The target is a bacterial ester cyclase.

Target sequence: MGGAVSDQDPKNVVRQLIDEVMNRGNLSVLEDLYSPRLAPAAHRWVEPFLASFTDVRMRIVELVAEGETVVGRFACSGTHTGTWLGHPATGRRFTDVAEVYFFRVVDGRIVRAWGLEDTADRVRQLGLHRT

Starting binder sequence: MKEKIKKFIEEAIEIAGRPIVKFHMLGEKGSPLEVFVDWLGIFLPDEEDIKKYKKLFKEAEEKRKQ

Predicted complex (target, then binder):
């Protein structure tokens, strides 16, 4: 079911965030997926990540929805091609770093979100150490 | 559905105890624990479940400090 902008399914909002923004780099789509109040914060979250990593593949491991709430488990992979945590690009790839996110979706837009990611795993896979 | 949500909560707790964790809190105020508990109240109406997962999250954060 492509192209239907009136789709109010909360899981579809999260799928579009993953597919269009994270995996394809279509940052303008954030304006469609987040409330106007929250969209600037979403840009500040996503843009540095995509500046540090290319060939990003965020895989949806599982999505569950209840009412207006969506919970997702994700596995993120990417290539370290820009500065991240003060470390210059290494060219190394991380794979399947675990992420869990919780979303509240109202009228087809994310109005609050919370989540966490296993940064230690990404640091380990990229071979990053304090010098 | 309740059991699936619990598995996500348990995975979040596991990640919270890892040596380096990045928390993403858009539209949220408070500590990671305070935000977590607020979200538990949305998913889990049972106070015993909320108390259980709050304790586990707090323990995971304390373990990270060791």
């Amino acid at each position: 079911m492509g192209g239907a902008v009136s789709d109010q399914d909360p899981k579809n909002v999260v799928r579009q965030l993953i597919d269009e923004v994270m995996n394809r780099g279509n940052l303008s789509v954030l304006e469609d997926l987040y409330s106007p109040r929250l969209a600037p914060a979403a840009h500040r979250w996503v843009e540095p990540f995509l500046a540090s990593f290319t060939d990003v593949r965020m895989r949806i491991v599982e999505l569950v929805a209840e009412g207006e709430t969506v919970v997702g488990r994700f596995a993120c992979s990417g290539t370290h091609t820009g500065t991240w945590l003060g470390h210059p690009a290494t060219g190394r790839r991380f794979t399947d770093v675990a992420e869990v996110y919780f979303f509240r979706v109202v009228d087809g837009r994310i109005v609050r979100a919370w989540g966490l990611e296993d940064t230690a795993d990404r640091v380990r896979q990229l071979g990053l150490h304090r010098t | 559905m309740k059991e699936k949500i619990k598995k996500f909560i348990e995975e979040a707790i596991e990640i919270a105890g890892r040596p380096i964790v990045k928390f993403h809190m858009l539209g949220e105020k408070g500590s990671p624990l305070e935000v977590f508990v607020d979200w538990l109240g949305i998913f889990l109406p049972d106070e015993e479940d909320i108390k259980k997962y709050k304790k586990l999250f707090k323990e995971a954060e304390e373990k990270r400090k060791q």

Every structure described here, and every rise, fall or lack of change in binding, is a computational estimate rather than a measurement.

## Design 1

Q: What happens with threonine in place of Lys22 and isoleucine in place of Phe23, both on the binder's strand?

A: Computed binding goes up, and this design becomes the incumbent. Thr22 keeps the backbone hydrogen bonds to target Glu117 and Thr119, and trades packing against Glu117 for another hydrogen bond to Thr119. Ile23 covers target Leu116 as phenylalanine did. Both new residues are beta-branched, a shape that favors strands, so either could be helping.

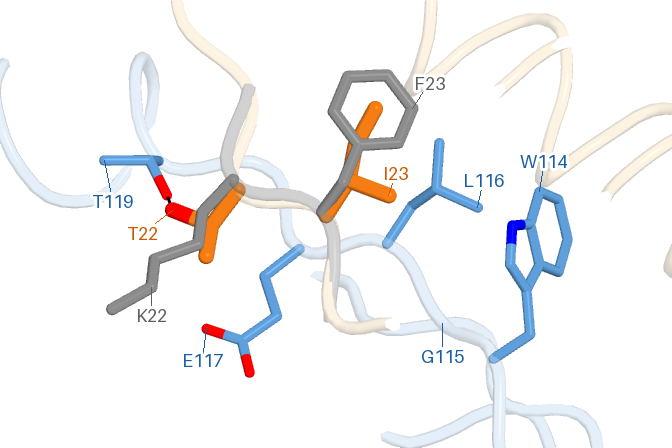
Threonine in place of Lys22 and isoleucine in place of Phe23 near target Leu116, Glu117 and Thr119, with old side chains gray, new ones orange and target residues blue. Here and below, any dashes link polar atoms that lie close in one sampled model; only those that persist from model to model count as bonds in the text.

## Design 2

Q: How does aspartate fare in place of Trp39, in the binder's second helix?

A: Computed binding goes down sharply, and the binder cannot be placed reliably. Trp39 lies against target Phe102, Phe103, Arg104, Arg112 and Trp114. Despite the nearby arginines, a small carboxylate probably cannot replace a broad ring on this largely aromatic surface.

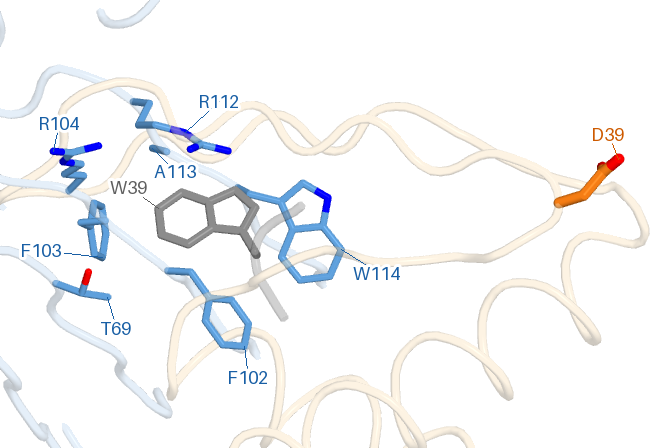
Aspartate in place of Trp39, overlaid on the incumbent's pose near target Phe102, Arg112 and Trp114.

## Design 3

Q: What about aspartate in place of Ala12, in the first helix, with asparagine in place of Ile23 on the strand?

A: The pair sends computed binding far down, leaving no trustworthy model of the complex. Ala12 grazes target Val100, Phe102, Trp114 and Leu116, and binder Ile23 rests on that same leucine. Both substitutions bring polar groups to a hydrophobic surface, and either may be costly to bury.

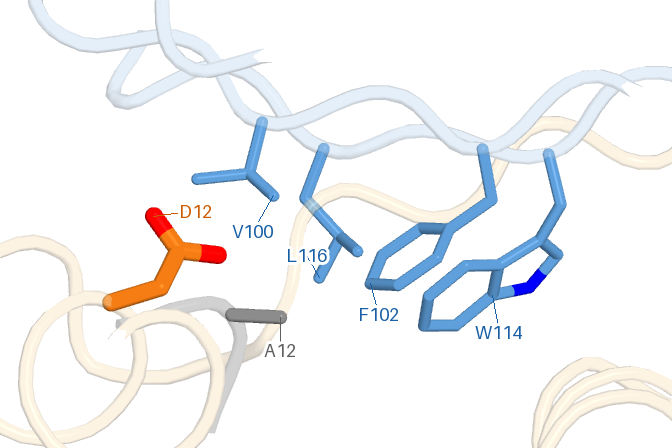
Aspartate in place of Ala12, overlaid on the incumbent's pose near target Val100, Phe102, Trp114 and Leu116.

## Design 4

Q: What does leucine do in place of Ile42, in the second helix?

A: Computed binding stays about level, and the incumbent remains. Isoleucine only brushes target Thr69 and Arg112, and leucine is similarly loose against Arg104 and Arg112. Binder Lys4 loses its packing with target Glu62. Position 42 seems too peripheral for so conservative a substitution to matter.

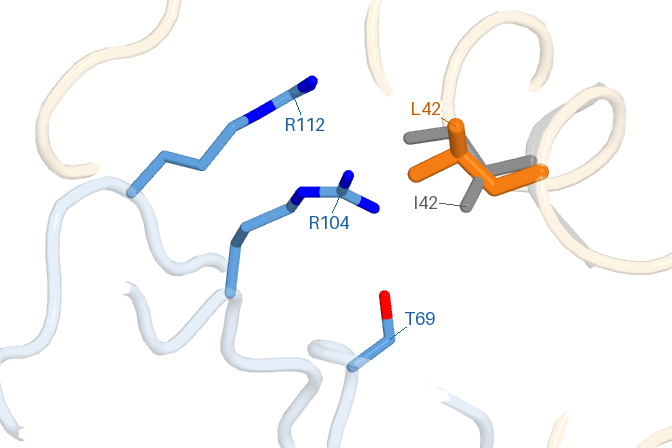
Leucine in place of Ile42, beside target Thr69, Arg104 and Arg112.

## Design 5

Q: What follows from serine in place of Ala16 and leucine in place of Asp38, in the first and second helices respectively?

A: Computed binding goes down steeply, with no dependable bound arrangement. Leucine cannot form Asp38's salt bridge to target Arg112, while serine adds a hydroxyl where alanine lightly met target Leu116. Either the lost charge pair or the added polarity could be responsible.

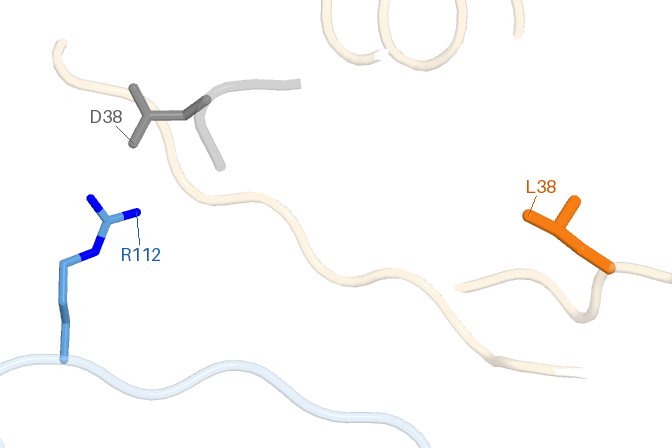
Leucine in place of Asp38, overlaid on the incumbent's pose beside target Arg112.

## Design 6

Q: How does the binder respond to leucine in place of Phe8, in the first helix?

A: Computed binding goes up, and Leu8 joins the incumbent. It keeps contact with target Glu62, Val64 and Val71, and meets Arg73 instead of Gly72. Binder Ile5 now reaches target Val64 and binder Ile42 reaches target Thr69, though binder His24 loses target Glu117. The smaller hydrophobic side chain may let the helices settle closer to the target's sheet.

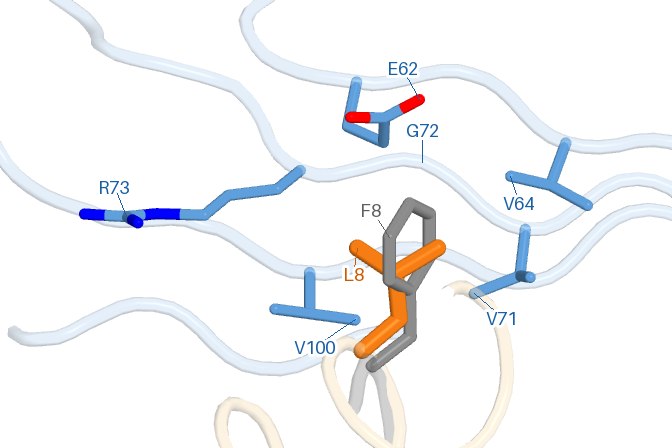
Leucine in place of Phe8, against target Glu62, Val64, Val71 and Arg73.

## Design 7

Q: What is the effect of tryptophan in place of Phe36, in the second helix?

A: Computed binding goes a long way down, and the binder's position becomes uncertain. Phe36 sits against target Trp114. The bulkier indole may crowd that contact or disturb the binder's own core.

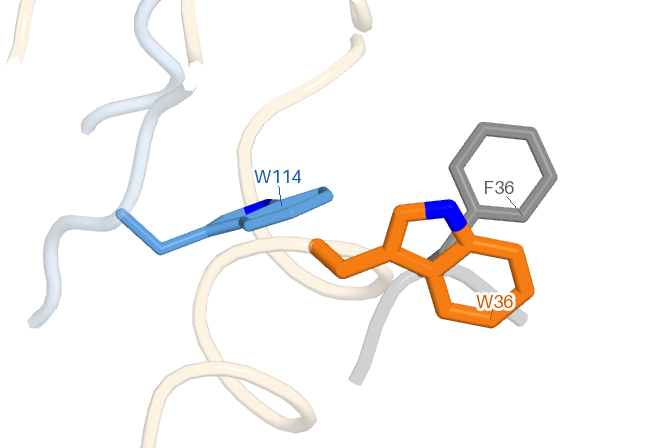
Tryptophan in place of Phe36, overlaid on the incumbent's pose beside target Trp114.

## Design 8

Q: And glutamate in place of Pro32, in the same helix?

A: It takes computed binding down heavily, and no reliable complex emerges. Pro32 has no consistent contact with the target, so contacts do not explain the result. Proline's rigidity may help shape this end of the helix, or a charge may be unwelcome here.

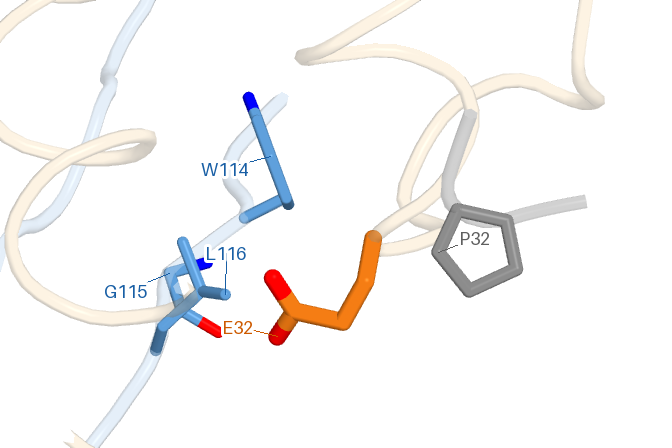
Glutamate in place of Pro32, overlaid on the incumbent's pose near target Trp114, Gly115 and Leu116.

## Design 9

Q: What comes of asparagine in place of Met1, at the binder's amino terminus, with lysine in place of Arg18, in the loop before the strand?

A: Together they move computed binding up, and both are carried forward. Where Met1 only skimmed the surface, Asn1 lies against target Val64 and hydrogen bonds to the backbone of target Ala65. Lys18 preserves arginine's packing and salt bridge with target Asp118. The new terminal contacts are a plausible cause, but neither substitution is tested alone.

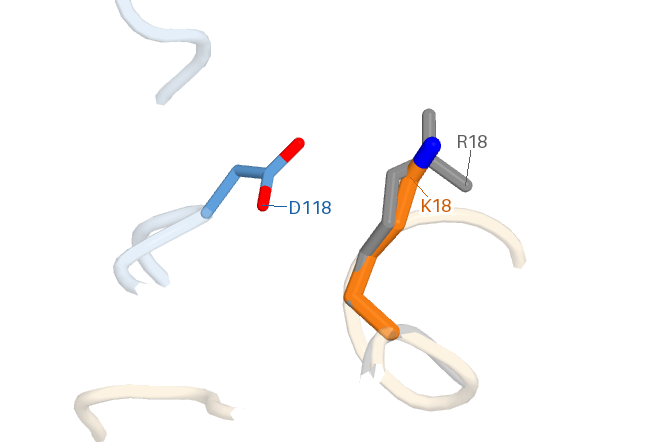
Lysine in place of Arg18, beside target Asp118.

## Design 10

Q: How do arginine in place of Glu11, in the first helix, and asparagine in place of Ile20, on the strand, compare with the incumbent?

A: Computed binding hardly moves, and neither is kept. Glu11's salt bridge to target Arg73 gives way to a close pair of positive charges, although Arg11 packs against target Arg73 and Val100. Asn20 loses isoleucine's backbone hydrogen bonds and most of its contact with target Thr119 and Ala120. The contacts do not explain why these losses cost so little.

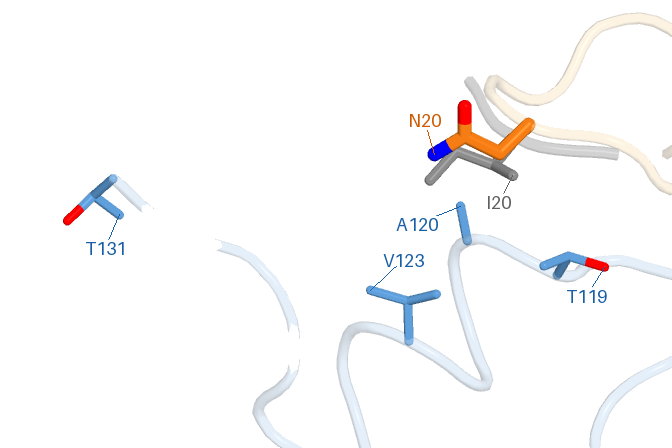
Asparagine in place of Ile20, near target Thr119 and Ala120.

## Design 11

Q: What does phenylalanine do in place of Leu26, at the far end of the strand?

A: Computed binding is essentially unchanged, so Leu26 stays. Both residues contact target Ala41, Ala42 and Trp45 and pair with the backbone of target Ala113. The ring adds packing against target Leu38 and Ala113, but leucine apparently covers this hydrophobic patch well enough.

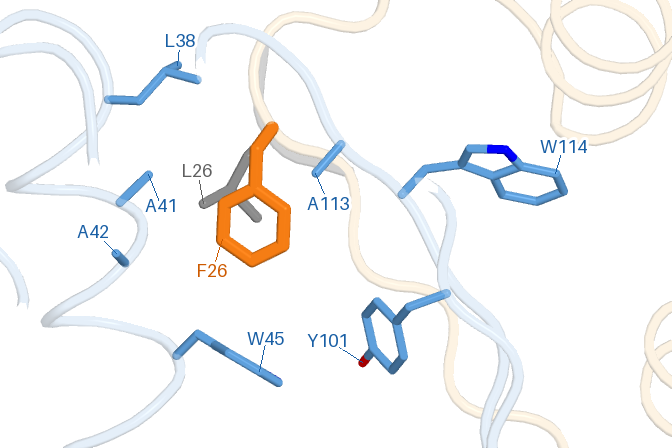
Phenylalanine in place of Leu26, among target Leu38, Ala41, Ala42, Trp45 and Ala113.

## Design 12

Q: What happens with proline in place of Ile20, on the strand, and leucine in place of Phe43, in the second helix?

A: Computed binding holds roughly steady, and the incumbent stands. Proline has no amide hydrogen and loses the backbone bond to target Thr119, but keeps the one to Ala120 and packs against both. Leu43 meets target Thr69, Val71 and Phe102 as before, suggesting that this spot does not require a ring.

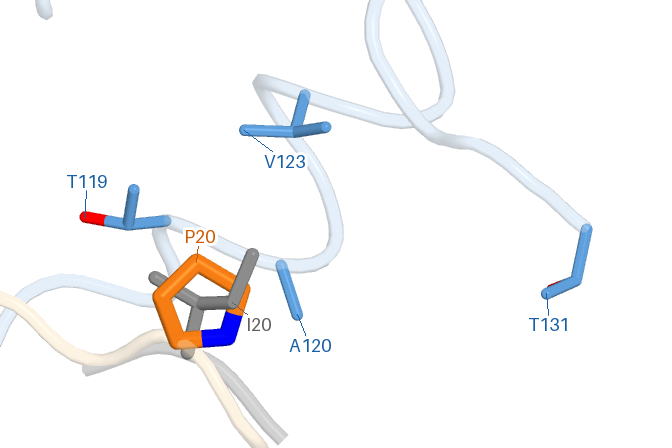
Proline in place of Ile20, near target Thr119 and Ala120.

## Design 13

Q: What about isoleucine in place of the terminal Asn1, with methionine in place of Ile20 on the strand?

A: Computed binding goes down, and the pair is dropped. Ile1 still touches target Val64, but its hydrocarbon side chain cannot hydrogen bond to target Ala65. Met20 retains isoleucine's contacts, while nearby binder Lys18 loses its salt bridge to target Asp118. Either missing polar contact could contribute.

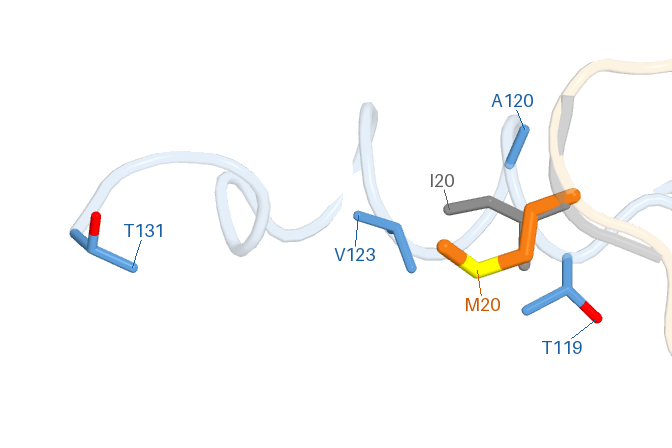
Methionine in place of Ile20, near target Thr119 and Ala120.

## Design 14

Q: How does the binder fare with valine in place of Ile23, on the strand, and phenylalanine in place of Trp39, in the second helix?

A: There is little change in computed binding, and the incumbent is retained. Val23 keeps target Leu116 but no longer reaches Trp114. Phe39 gives up target Phe103 and Arg104 while holding Thr69, Phe102, Arg112 and Trp114. Unlike aspartate, a smaller aromatic ring seems to preserve the essential packing.

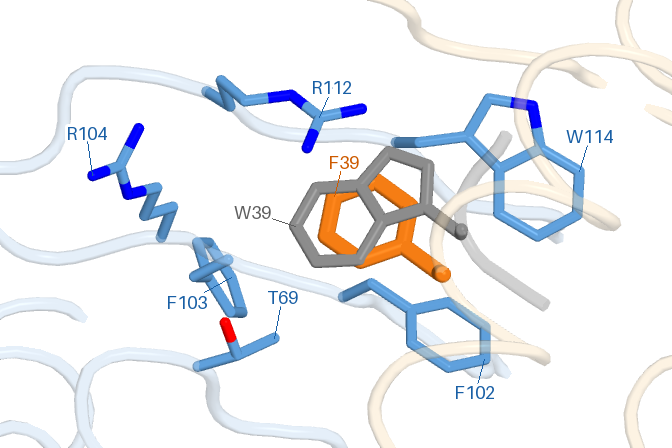
Phenylalanine in place of Trp39, near target Thr69, Phe102, Arg112 and Trp114.

## Design 15

Q: What is the effect of proline in place of Met25, within the strand?

A: Computed binding remains about the same, and Met25 stays. Packing against target Trp114 becomes slight, but binder Glu28 gains contact with that ring and binder Leu26 packs against target Ala113. Proline often disrupts strands; it may be tolerated because its neighbors, His24 and Leu26, supply the backbone bonds to the target.

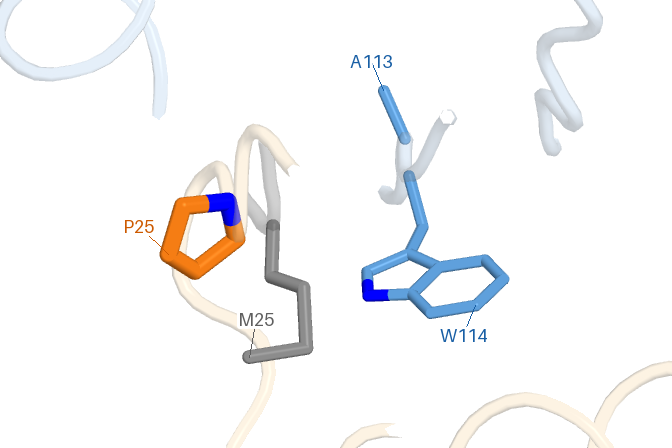
Proline in place of Met25, beside target Ala113 and Trp114.

## Design 16

Q: What follows from leucine in place of Ile20 and arginine in place of Val21, adjacent on the strand?

A: With these two, computed binding goes down, so neither is adopted. Leu20 keeps the bonds to target Thr119 and Ala120 and also reaches Arg130. Arg21 gives up valine's packing against target Leu116, which also loses binder Phe57. Uncovering that leucine may explain the decline, though the substitutions are not separated.

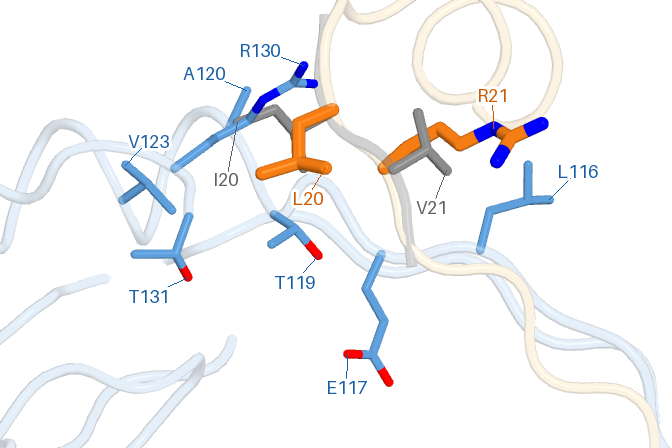
Leucine in place of Ile20 and arginine in place of Val21, near target Leu116, Thr119, Ala120 and Arg130.

## Design 17

Q: What comes of arginine in place of Glu11 and lysine in place of Trp39, in the first and second helices?

A: Computed binding goes down by a wide margin. Arg11 again sits close to target Arg73. Lys39 brings a positive charge near target Arg112 and retains packing only with Trp114. Designs 2 and 10 suggest that losing the ring matters more, but the two repulsions may also add up.

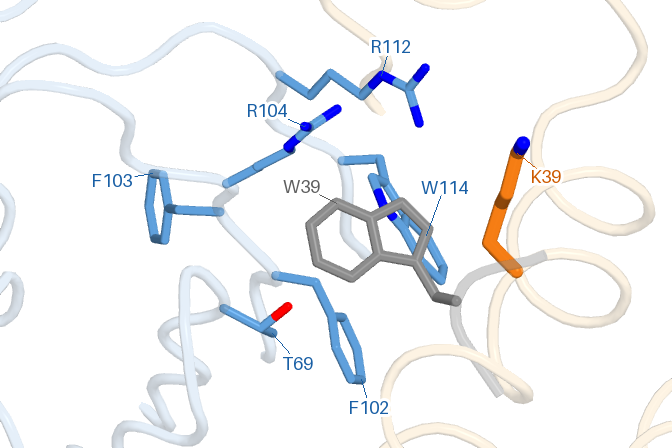
Lysine in place of Trp39, near target Phe102, Arg112 and Trp114.

## The overall best

Design 9 is the best, with computed binding far above the start. It carries Asn1, Leu8, Lys18, Thr22 and Ile23.

Its sequence: NKEKIKKLIEEAIEIAGKPIVTIHMLGEKGSPLEVFVDWLGIFLPDEEDIKKYKKLFKEAEEKRKQ

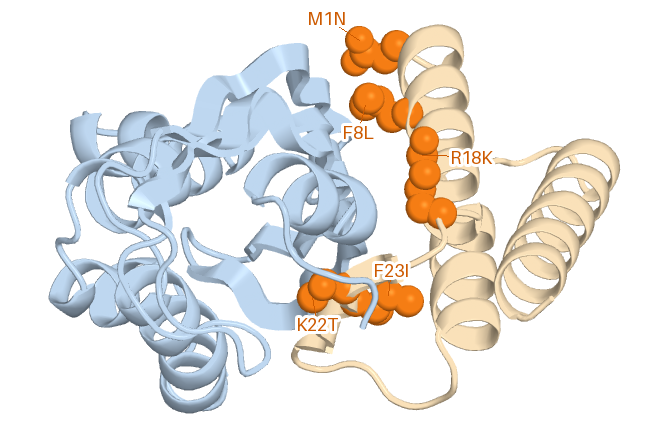
The whole final complex, with the target pale blue, the binder pale orange and side chains that differ from the start as orange spheres.

## What this target wants

The predictions favor a binder strand whose positions 20, 22, 24 and 26 pair with the target's backbone between Ala113 and Ala120, with threonine and isoleucine together at 22 and 23. Hydrophobic side chains at binder positions 15, 21 and 23 cover target Leu116, and leucine suffices at 26.

On the binder's helices, they favor leucine over phenylalanine at 8, phenylalanine over tryptophan at 36, an aromatic ring at 39, a hydrophobic residue at 43, and keeping Pro32. At the rim, the best model pairs binder Asn1 with target Ala65, binder Lys18 with target Asp118, and binder Asp38 with target Arg112.

The predictions disfavor charge at binder position 39. On the less certain evidence of paired substitutions, they also disfavor polar residues at 12, 16, 21 and 23, and hydrophobic replacements for Asn1 or Asp38.